# Reading the interface of a CutA minibinder

Our target is the divalent-cation tolerance protein CutA from Thermomonosporaceae: MTDHVQVSTAAPTREAAVELLNSAVKARLAAGGQVTGPAVTAFWHLGEFGNGEEWAVTLKTTKDRYPELEAHLIEAHPWDNPEVSFTPLGGSAAYLDWVTRATS

We start from this 92-residue minibinder: SELDRPARVVLRITAEGPVAPAVKQIFALLRERRRALIGRGDSRVQVSRESETTAIVTISFGTLADAELFLRMLRGKRFPFRVEVLSGKLIN

Let's look at the site. CutA offers a small, largely nonpolar patch formed by Pro12, Thr13, Ala16 and Pro78, along with the rings of Phe43, His45 and Trp79. Around them lie its acidic residues, including Glu15, Glu19, Glu48, Glu54, Glu75 and Asp80. The binder faces this surface mainly with an arginine-rich first helix, the following loop and its second strand.

Every structure and outcome here is a model's prediction, plausible but untested by experiment. All replacements are in the binder, and each design is made from the running best and compared with it.

## The first helix and the target's acidic residues

We begin with p.Phe27Thr/p.Arg33Ser/p.Arg49Asp. In the first helix, Phe27 covers target Pro12, Thr13, Ala16 and Pro78, while Arg33 forms a salt bridge with target Asp80. On the second strand, Arg49 pairs with target Glu15. The design ranks far worse, so we keep the start. The model cannot place this binder reliably. Losing an aromatic ring and making the binder more negative could both hurt, but we cannot separate them.

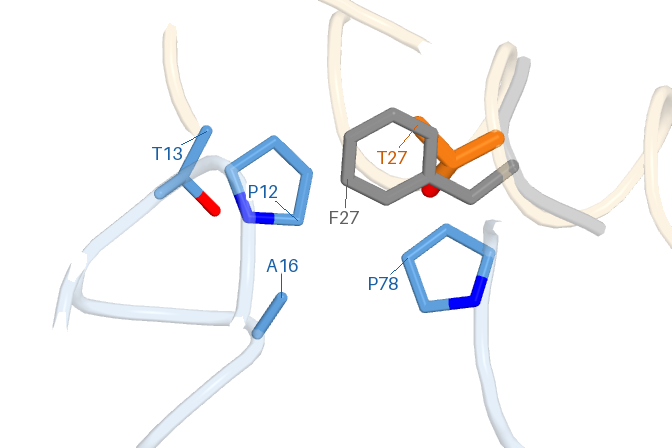
Here is p.Phe27Thr, with the old side chain gray, the new one orange, and target Pro12, Thr13, Ala16 and Pro78 blue. Dashes in these pictures mark polar contacts in a single prediction; a bond that most other predictions lack is treated as absent in the text.

Now take p.Lys24Arg, on the same helix, where the lysine lies against target Glu19 and forms a salt bridge with it. This design ranks better and becomes the running best. Arginine keeps both interactions. Elsewhere, binder Arg40 gains a hydrogen bond to the backbone of target Asp80, and binder Asp42 no longer sits close to that residue's negative charge. Perhaps the larger side chain seats the helix more comfortably.

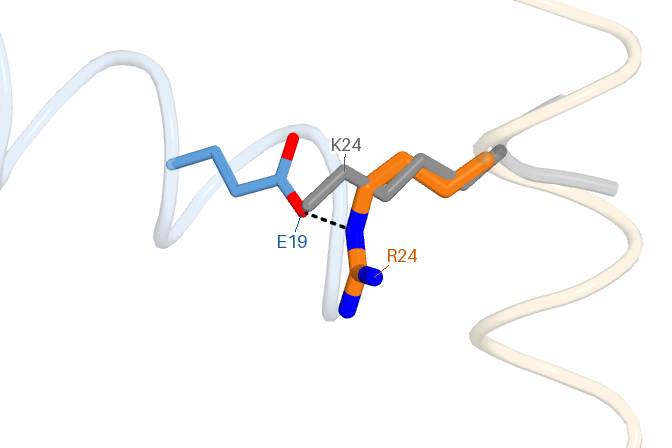
The replacement p.Lys24Arg appears beside target Glu19.

One turn earlier, p.Ala20Asp replaces an alanine resting against target Glu15. The design underperforms in silico and is set aside. The aspartate still contacts that glutamate, bringing negative charges together, and binder Arg40 loses its bond to target Asp80. Repulsion is a plausible cost, at least in this version of the binder.

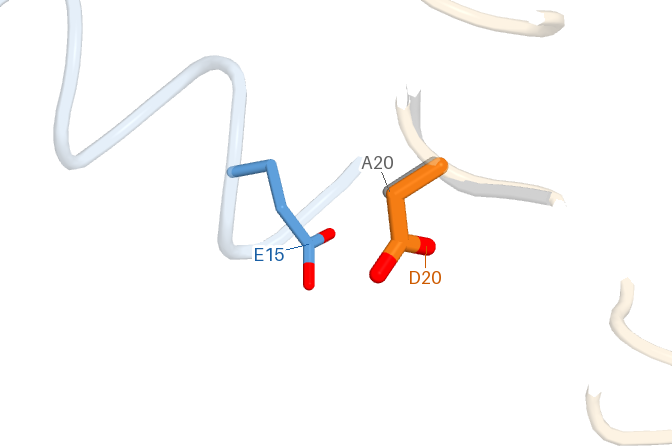
We see p.Ala20Asp next to target Glu15.

## The loop and strand beyond the helix

With p.Ile38Gly we enter the loop, at an isoleucine that makes no lasting contact with CutA. The replacement is predicted to be tolerated, ranking about level, and the running best stands. Glycine makes no regular contact either, so this side chain seems dispensable. The bond from binder Arg40 to target Asp80 disappears here too, which suggests that its loss alone explains little.

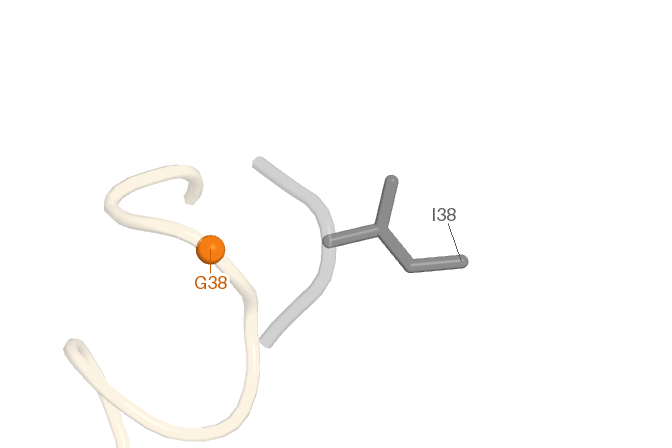
This view shows p.Ile38Gly, with no target residue near enough to draw.

On the second strand, p.Val45Ile enlarges a valine that touches target Pro12 and Trp79 and hydrogen-bonds to the latter through its backbone. By the model, this design is less likely to bind, and valine stays. Isoleucine also reaches target Pro78, but the backbone bond is gone, and binder Arg34 stops leaning on target Asp80. The extra bulk may push the strand out of position.

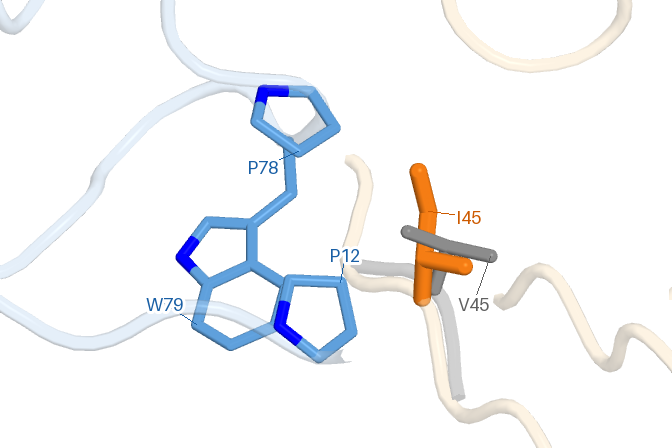
Target Pro12, Pro78 and Trp79 surround p.Val45Ile.

Next comes p.Ala20Asp/p.Arg49Lys/p.Glu68Arg. Ala20 rests on target Glu15, which Arg49 only grazes in the running best, while Glu68, in the second helix, has no regular partner on CutA. The combination ranks far worse and is dropped. No dependable bound arrangement emerges. The aspartate has already been costly alone, but we cannot tell what each of the others adds.

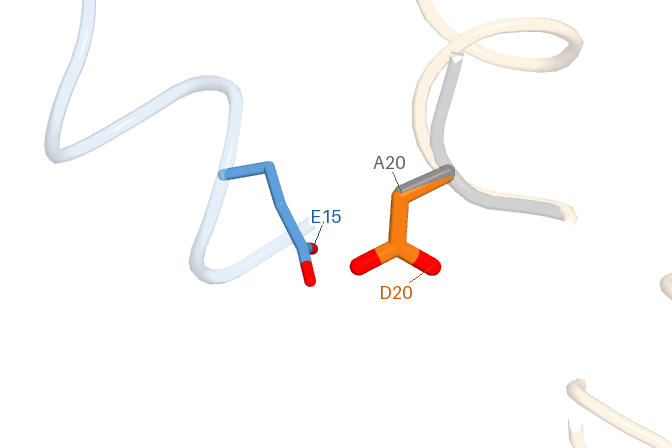
Laid onto the earlier design's pose, p.Ala20Asp is shown with target Glu15.

## Along the first helix

Consider p.Arg35Leu, at an arginine that forms a salt bridge with target Glu75. The replacement is predicted to weaken binding, so we keep arginine. Leucine finds no stable partner. Binder Arg34 gains a hydrogen bond to the backbone of target Pro78, but some contacts with target His77 and Asp80 fall away. The charge pair probably helps hold this end of the helix against the target.

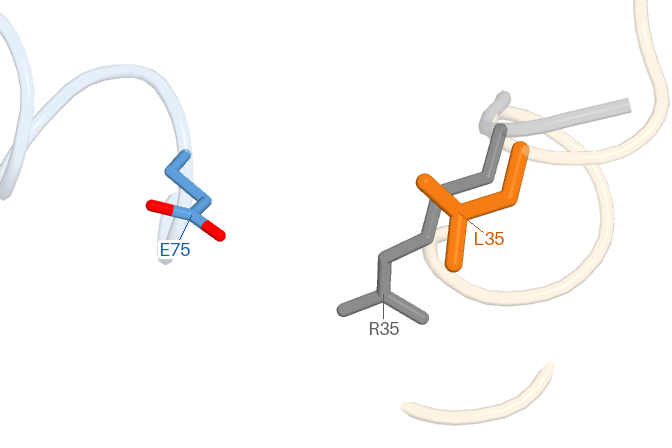
The replacement p.Arg35Leu is drawn with target Glu75.

In p.Ala20Asp/p.Val23Leu/p.Glu68Arg, we change the alanine against target Glu15, a helix valine that brushes target Thr13, and the glutamate outside the interface. This design underperforms badly in silico and goes no further. Asp20 sits near the negative charge of target Glu15, Leu23 still only brushes the threonine, and Arg68 stays unengaged. Binder Val45 loses its contact with target Pro12 and its bond to target Trp79, and binder Arg40 releases target Asp80. Several disturbances may be adding up.

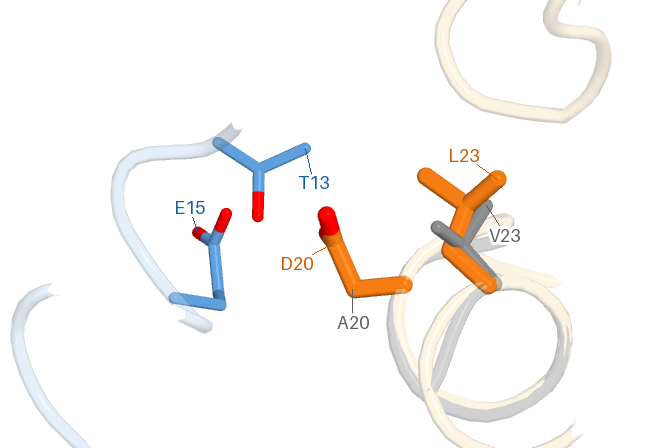
We see p.Ala20Asp/p.Val23Leu with target Thr13 and Glu15.

What about p.Val23Leu alone, at that glancing contact with target Thr13? It ranks worse, and the running best is unchanged. Leucine gets no closer hold on the threonine, while the bonds from binder Val45 to target Trp79 and binder Arg40 to target Asp80 are again lost. In this background, the larger side chain may shift how helix and strand sit together.

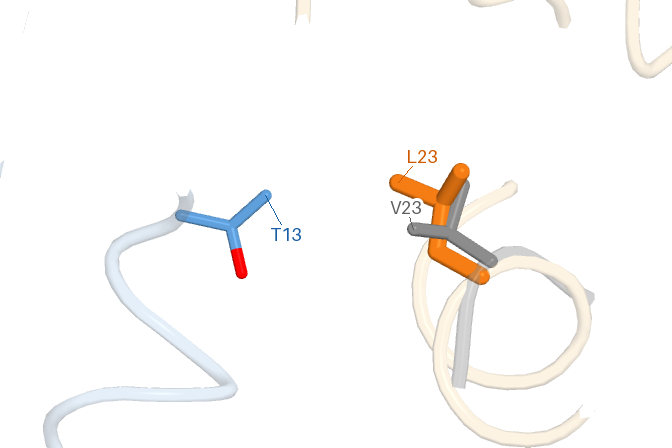
Here p.Val23Leu lies beside target Thr13.

## The second strand and its surroundings

The replacement p.Gln46Lys changes a strand glutamine that hydrogen-bonds to the backbone of target Asn51. It is predicted to be severely damaging and is discarded. The model settles on no trustworthy complex. A likely reading is that the neutral amide offers a bonding geometry that lysine cannot copy, even though positive charge might seem to suit an acidic target.

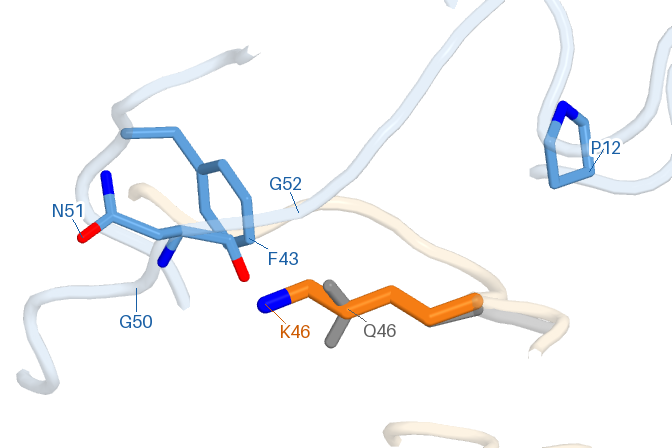
On the earlier design's pose, p.Gln46Lys is overlaid near target Pro12, Phe43, Gly50, Asn51 and Gly52.

Now consider p.Ile38Gly/p.Gly39Arg/p.Val83Ala. The first two positions are in the loop and the third is on the fourth strand, and none holds a lasting contact with CutA. The design outperforms the running best in silico, and we carry all three replacements forward. The new residues make no regular target contacts either, so contacts do not explain the gain. Since p.Ile38Gly alone is neutral, the other replacements or the combination presumably matter, perhaps through loop shape or overall charge.

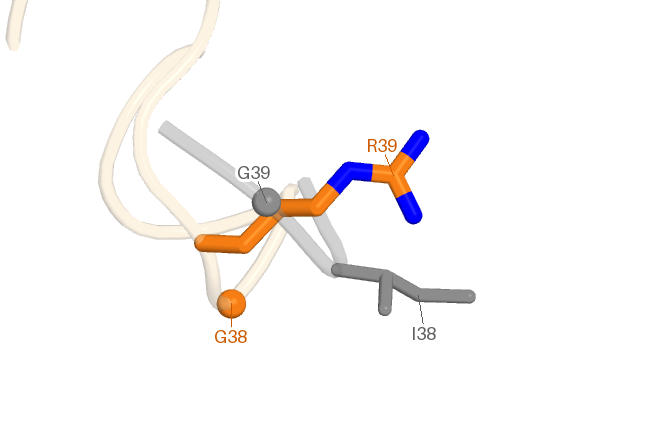
This view shows p.Ile38Gly/p.Gly39Arg, with no target residue within drawing range.

On that background we try p.Ala20Asp/p.Val23Leu/p.Arg49Lys. Ala20 meets target Glu15, Val23 grazes target Thr13, and Arg49 now has no consistent partner. The design ranks about the same and is not adopted. Asp20 again approaches target Glu15, Leu23 keeps its light touch, and Lys49 forms a salt bridge with that glutamate. The bridge might offset the repulsion, or this background may simply be more forgiving.

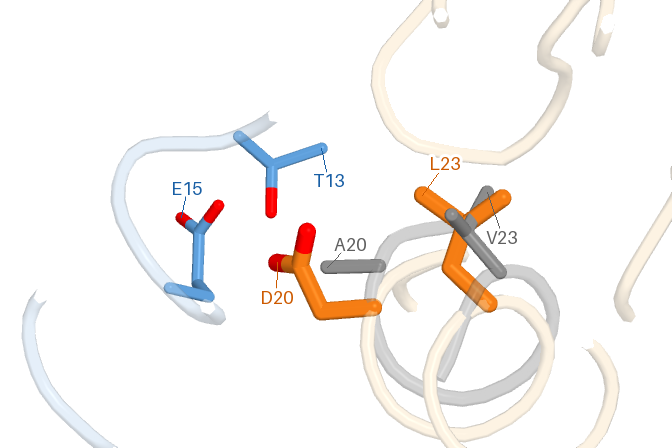
Target Thr13 and Glu15 accompany p.Ala20Asp/p.Val23Leu.

With p.Arg44Gln we change a strand arginine that lies against target Phe43, His45 and Trp79 and pairs with target Glu54. By the model, the design is much less likely to bind, so arginine remains. Glutamine keeps only the histidine and tryptophan contacts. Binder Val45 also loses its packing against target Pro12 and Trp79, and binder Gln46 its bond to target Asn51. Arginine's reach and charge appear to position this whole stretch of strand.

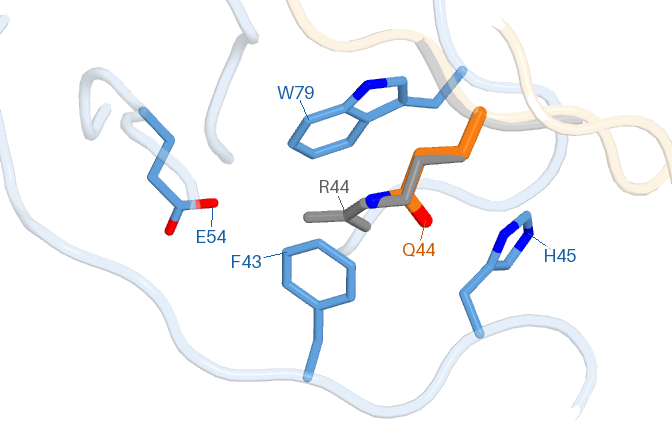
Here is p.Arg44Gln among target Phe43, His45, Glu54 and Trp79.

## Around target His45 and Glu48

Take p.Arg8Met/p.Arg33Gln/p.Gly62Asn. Arg8, on the first strand, pairs with target Glu48, Arg33 pairs with target Asp80, and the loop residue Gly62 skims target Leu46. The design ranks far worse, and we leave it. Met8 touches target His45, while Gln33 and Asn62 hold no regular contacts. Other binder residues lose contacts with target Ile74, His77 and Asp80. Removing the salt bridges is a likely cause, though no single replacement can take the blame.

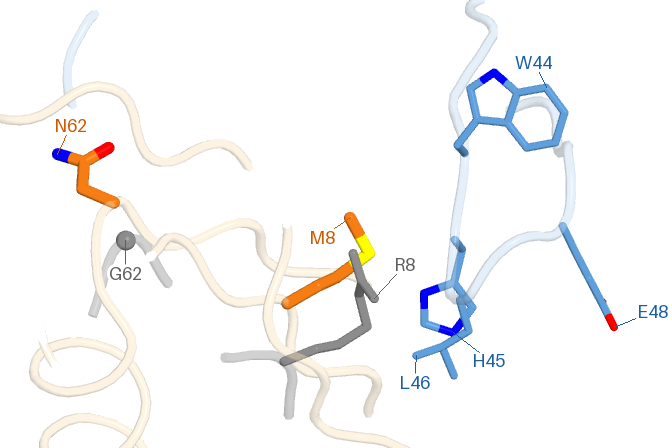
We see p.Arg8Met/p.Gly62Asn with target Trp44, His45, Leu46 and Glu48.

The next design is p.Phe27Ile/p.Arg33His/p.Arg44Gln. Phe27 covers the target's nonpolar patch, Arg33 pairs with target Asp80, and Arg44 spans the target's aromatic rings and Glu54. Together these replacements are predicted to weaken binding greatly, and none is kept. There is no reliable complex to inspect. Because p.Arg44Gln is so costly alone, it could account for this outcome, and we learn little about the other two.

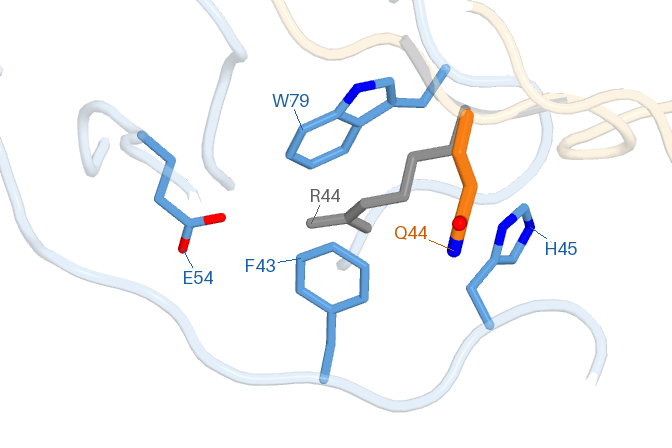
Superimposed on the earlier design's pose, p.Arg44Gln appears with target Phe43, His45, Glu54 and Trp79.

In p.Arg8Trp, only the arginine paired with target Glu48 changes. The design underperforms in silico, leaving the running best in place. Tryptophan settles against target His45 and Leu46, but the salt bridge goes. So do the contacts of binder Pro6, Asp42 and Arg44 with target Leu46, His45 and Phe43, respectively. The new packing apparently cannot repay the lost charge pair and the disturbed neighbors.

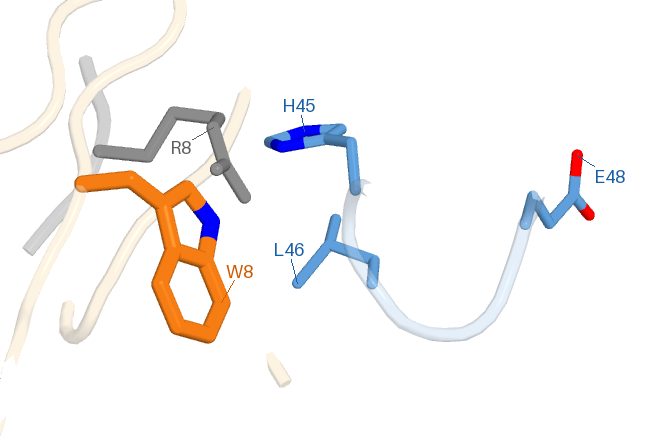
The replacement p.Arg8Trp faces target His45, Leu46 and Glu48.

On the third strand, p.Phe61Asn replaces a phenylalanine in faint contact with target Leu46. This is predicted to be highly damaging, and phenylalanine stays. The backbone of Asn61 bonds to target His45, which binder Ser60 now touches too. However, binder Asp42 loses its backbone bonds to target His45 and Asp80, and binder Arg44 leaves target Phe43. The ring may support the binder's own fold, and through it the interface.

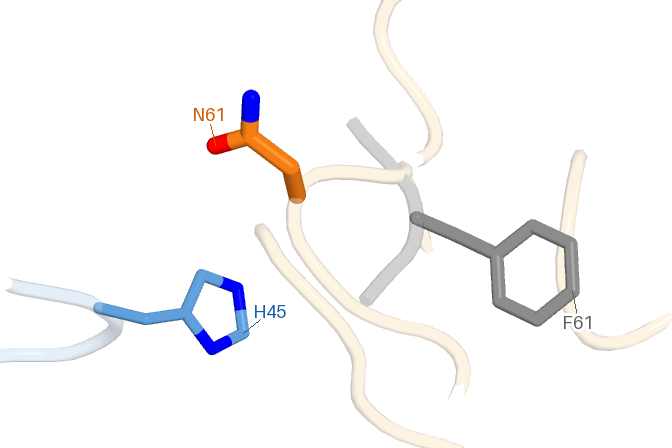
With the old binder laid onto the new pose, p.Phe61Asn is shown by target His45.

## The target's glutamates and Asp80

Now look at p.Arg8Lys/p.Arg24Leu/p.Ser43Gly. Arg8 pairs with target Glu48, Arg24 with target Glu19, and the loop residue Ser43 bonds to target Asp80 through both backbone and side chain. The combination is predicted to be tolerated, with no clear gain, so the running best stands. Lys8 preserves its salt bridge, Leu24 trades its charge pair for packing across target Glu15, Ala16 and Glu19, and Gly43 retains the backbone bonds. Each may preserve enough of the old role, although opposing effects could also cancel.

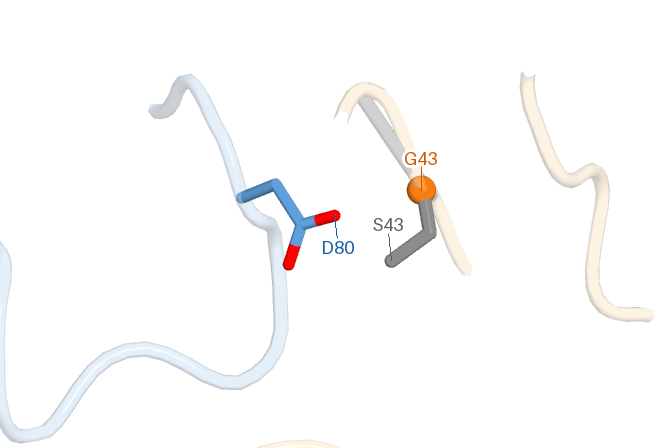
Here p.Ser43Gly sits beside target Asp80.

We return to p.Ala20Asp alone, at the alanine against target Glu15, now in the current running best. The design ranks about the same and is not carried forward. Aspartate still touches the glutamate, with their negative charges close. So binder Lys49 is not needed for this tolerance, and the cost of the aspartate seems to depend on the background, in a way the contacts leave unexplained.

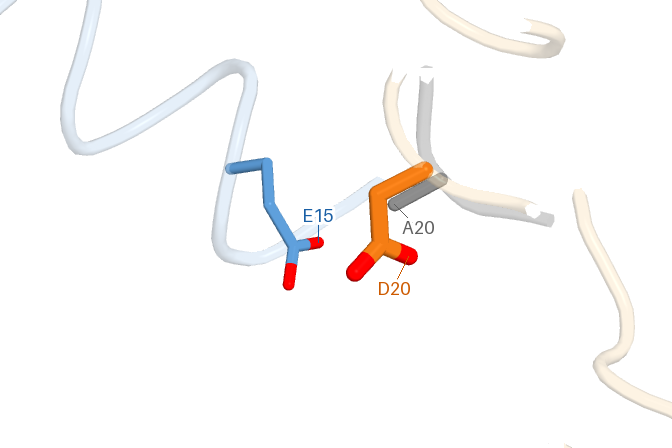
Target Glu15 is drawn alongside p.Ala20Asp.

## The whole interface

The best design overall carries p.Lys24Arg/p.Ile38Gly/p.Gly39Arg/p.Val83Ala. It ranks far better than the start, and its interface is predicted with confidence.

Its sequence is: SELDRPARVVLRITAEGPVAPAVRQIFALLRERRRALGRRGDSRVQVSRESETTAIVTISFGTLADAELFLRMLRGKRFPFRAEVLSGKLIN

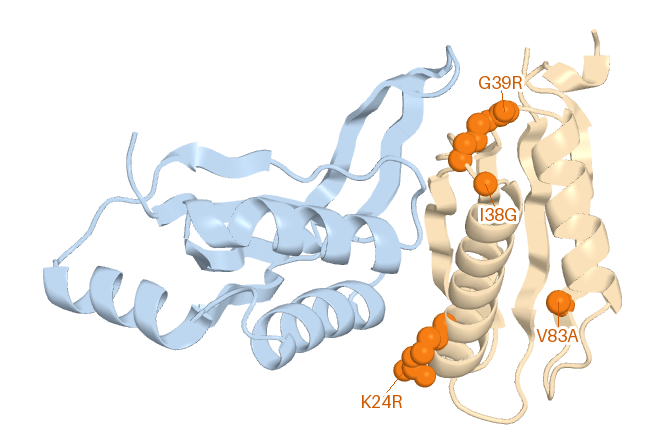
The whole complex shows the target in pale blue and the binder in pale orange, with side chains that differ from the start as orange spheres.

So what does CutA want from a binder? On the binder's second strand, the predictions favor a long, positive Arg44 across the target's aromatic rings and Glu54, a compact Val45 beside target Trp79, and the amide of Gln46 at the backbone of target Asn51. On the first helix, they favor keeping the aromatic Phe27 over the nonpolar patch, although it is only ever replaced alongside other residues.

They also favor positive partners for the target's acids: binder Arg35 for target Glu75, and arginine, or perhaps lysine, at binder position 8 for target Glu48. Binder Arg33 and Arg34 both pair with target Asp80, though neither is tested alone, and the backbone of binder Asp42 and Ser43 bonds to it too. At binder position 24, arginine ranks above lysine, while leucine is tolerated in one combination.

The predictions argue against extra bulk at binder position 45, lysine at 46, uncharged residues at 8, 35 or 44, and a small polar residue in place of binder Phe61. Aspartate at binder position 20 and leucine at 23 bring no predicted benefit, and their cost varies with the surrounding sequence. Finally, the predictions favor keeping binder Gly38, Arg39 and Ala83 together, even though none holds a lasting contact with the target.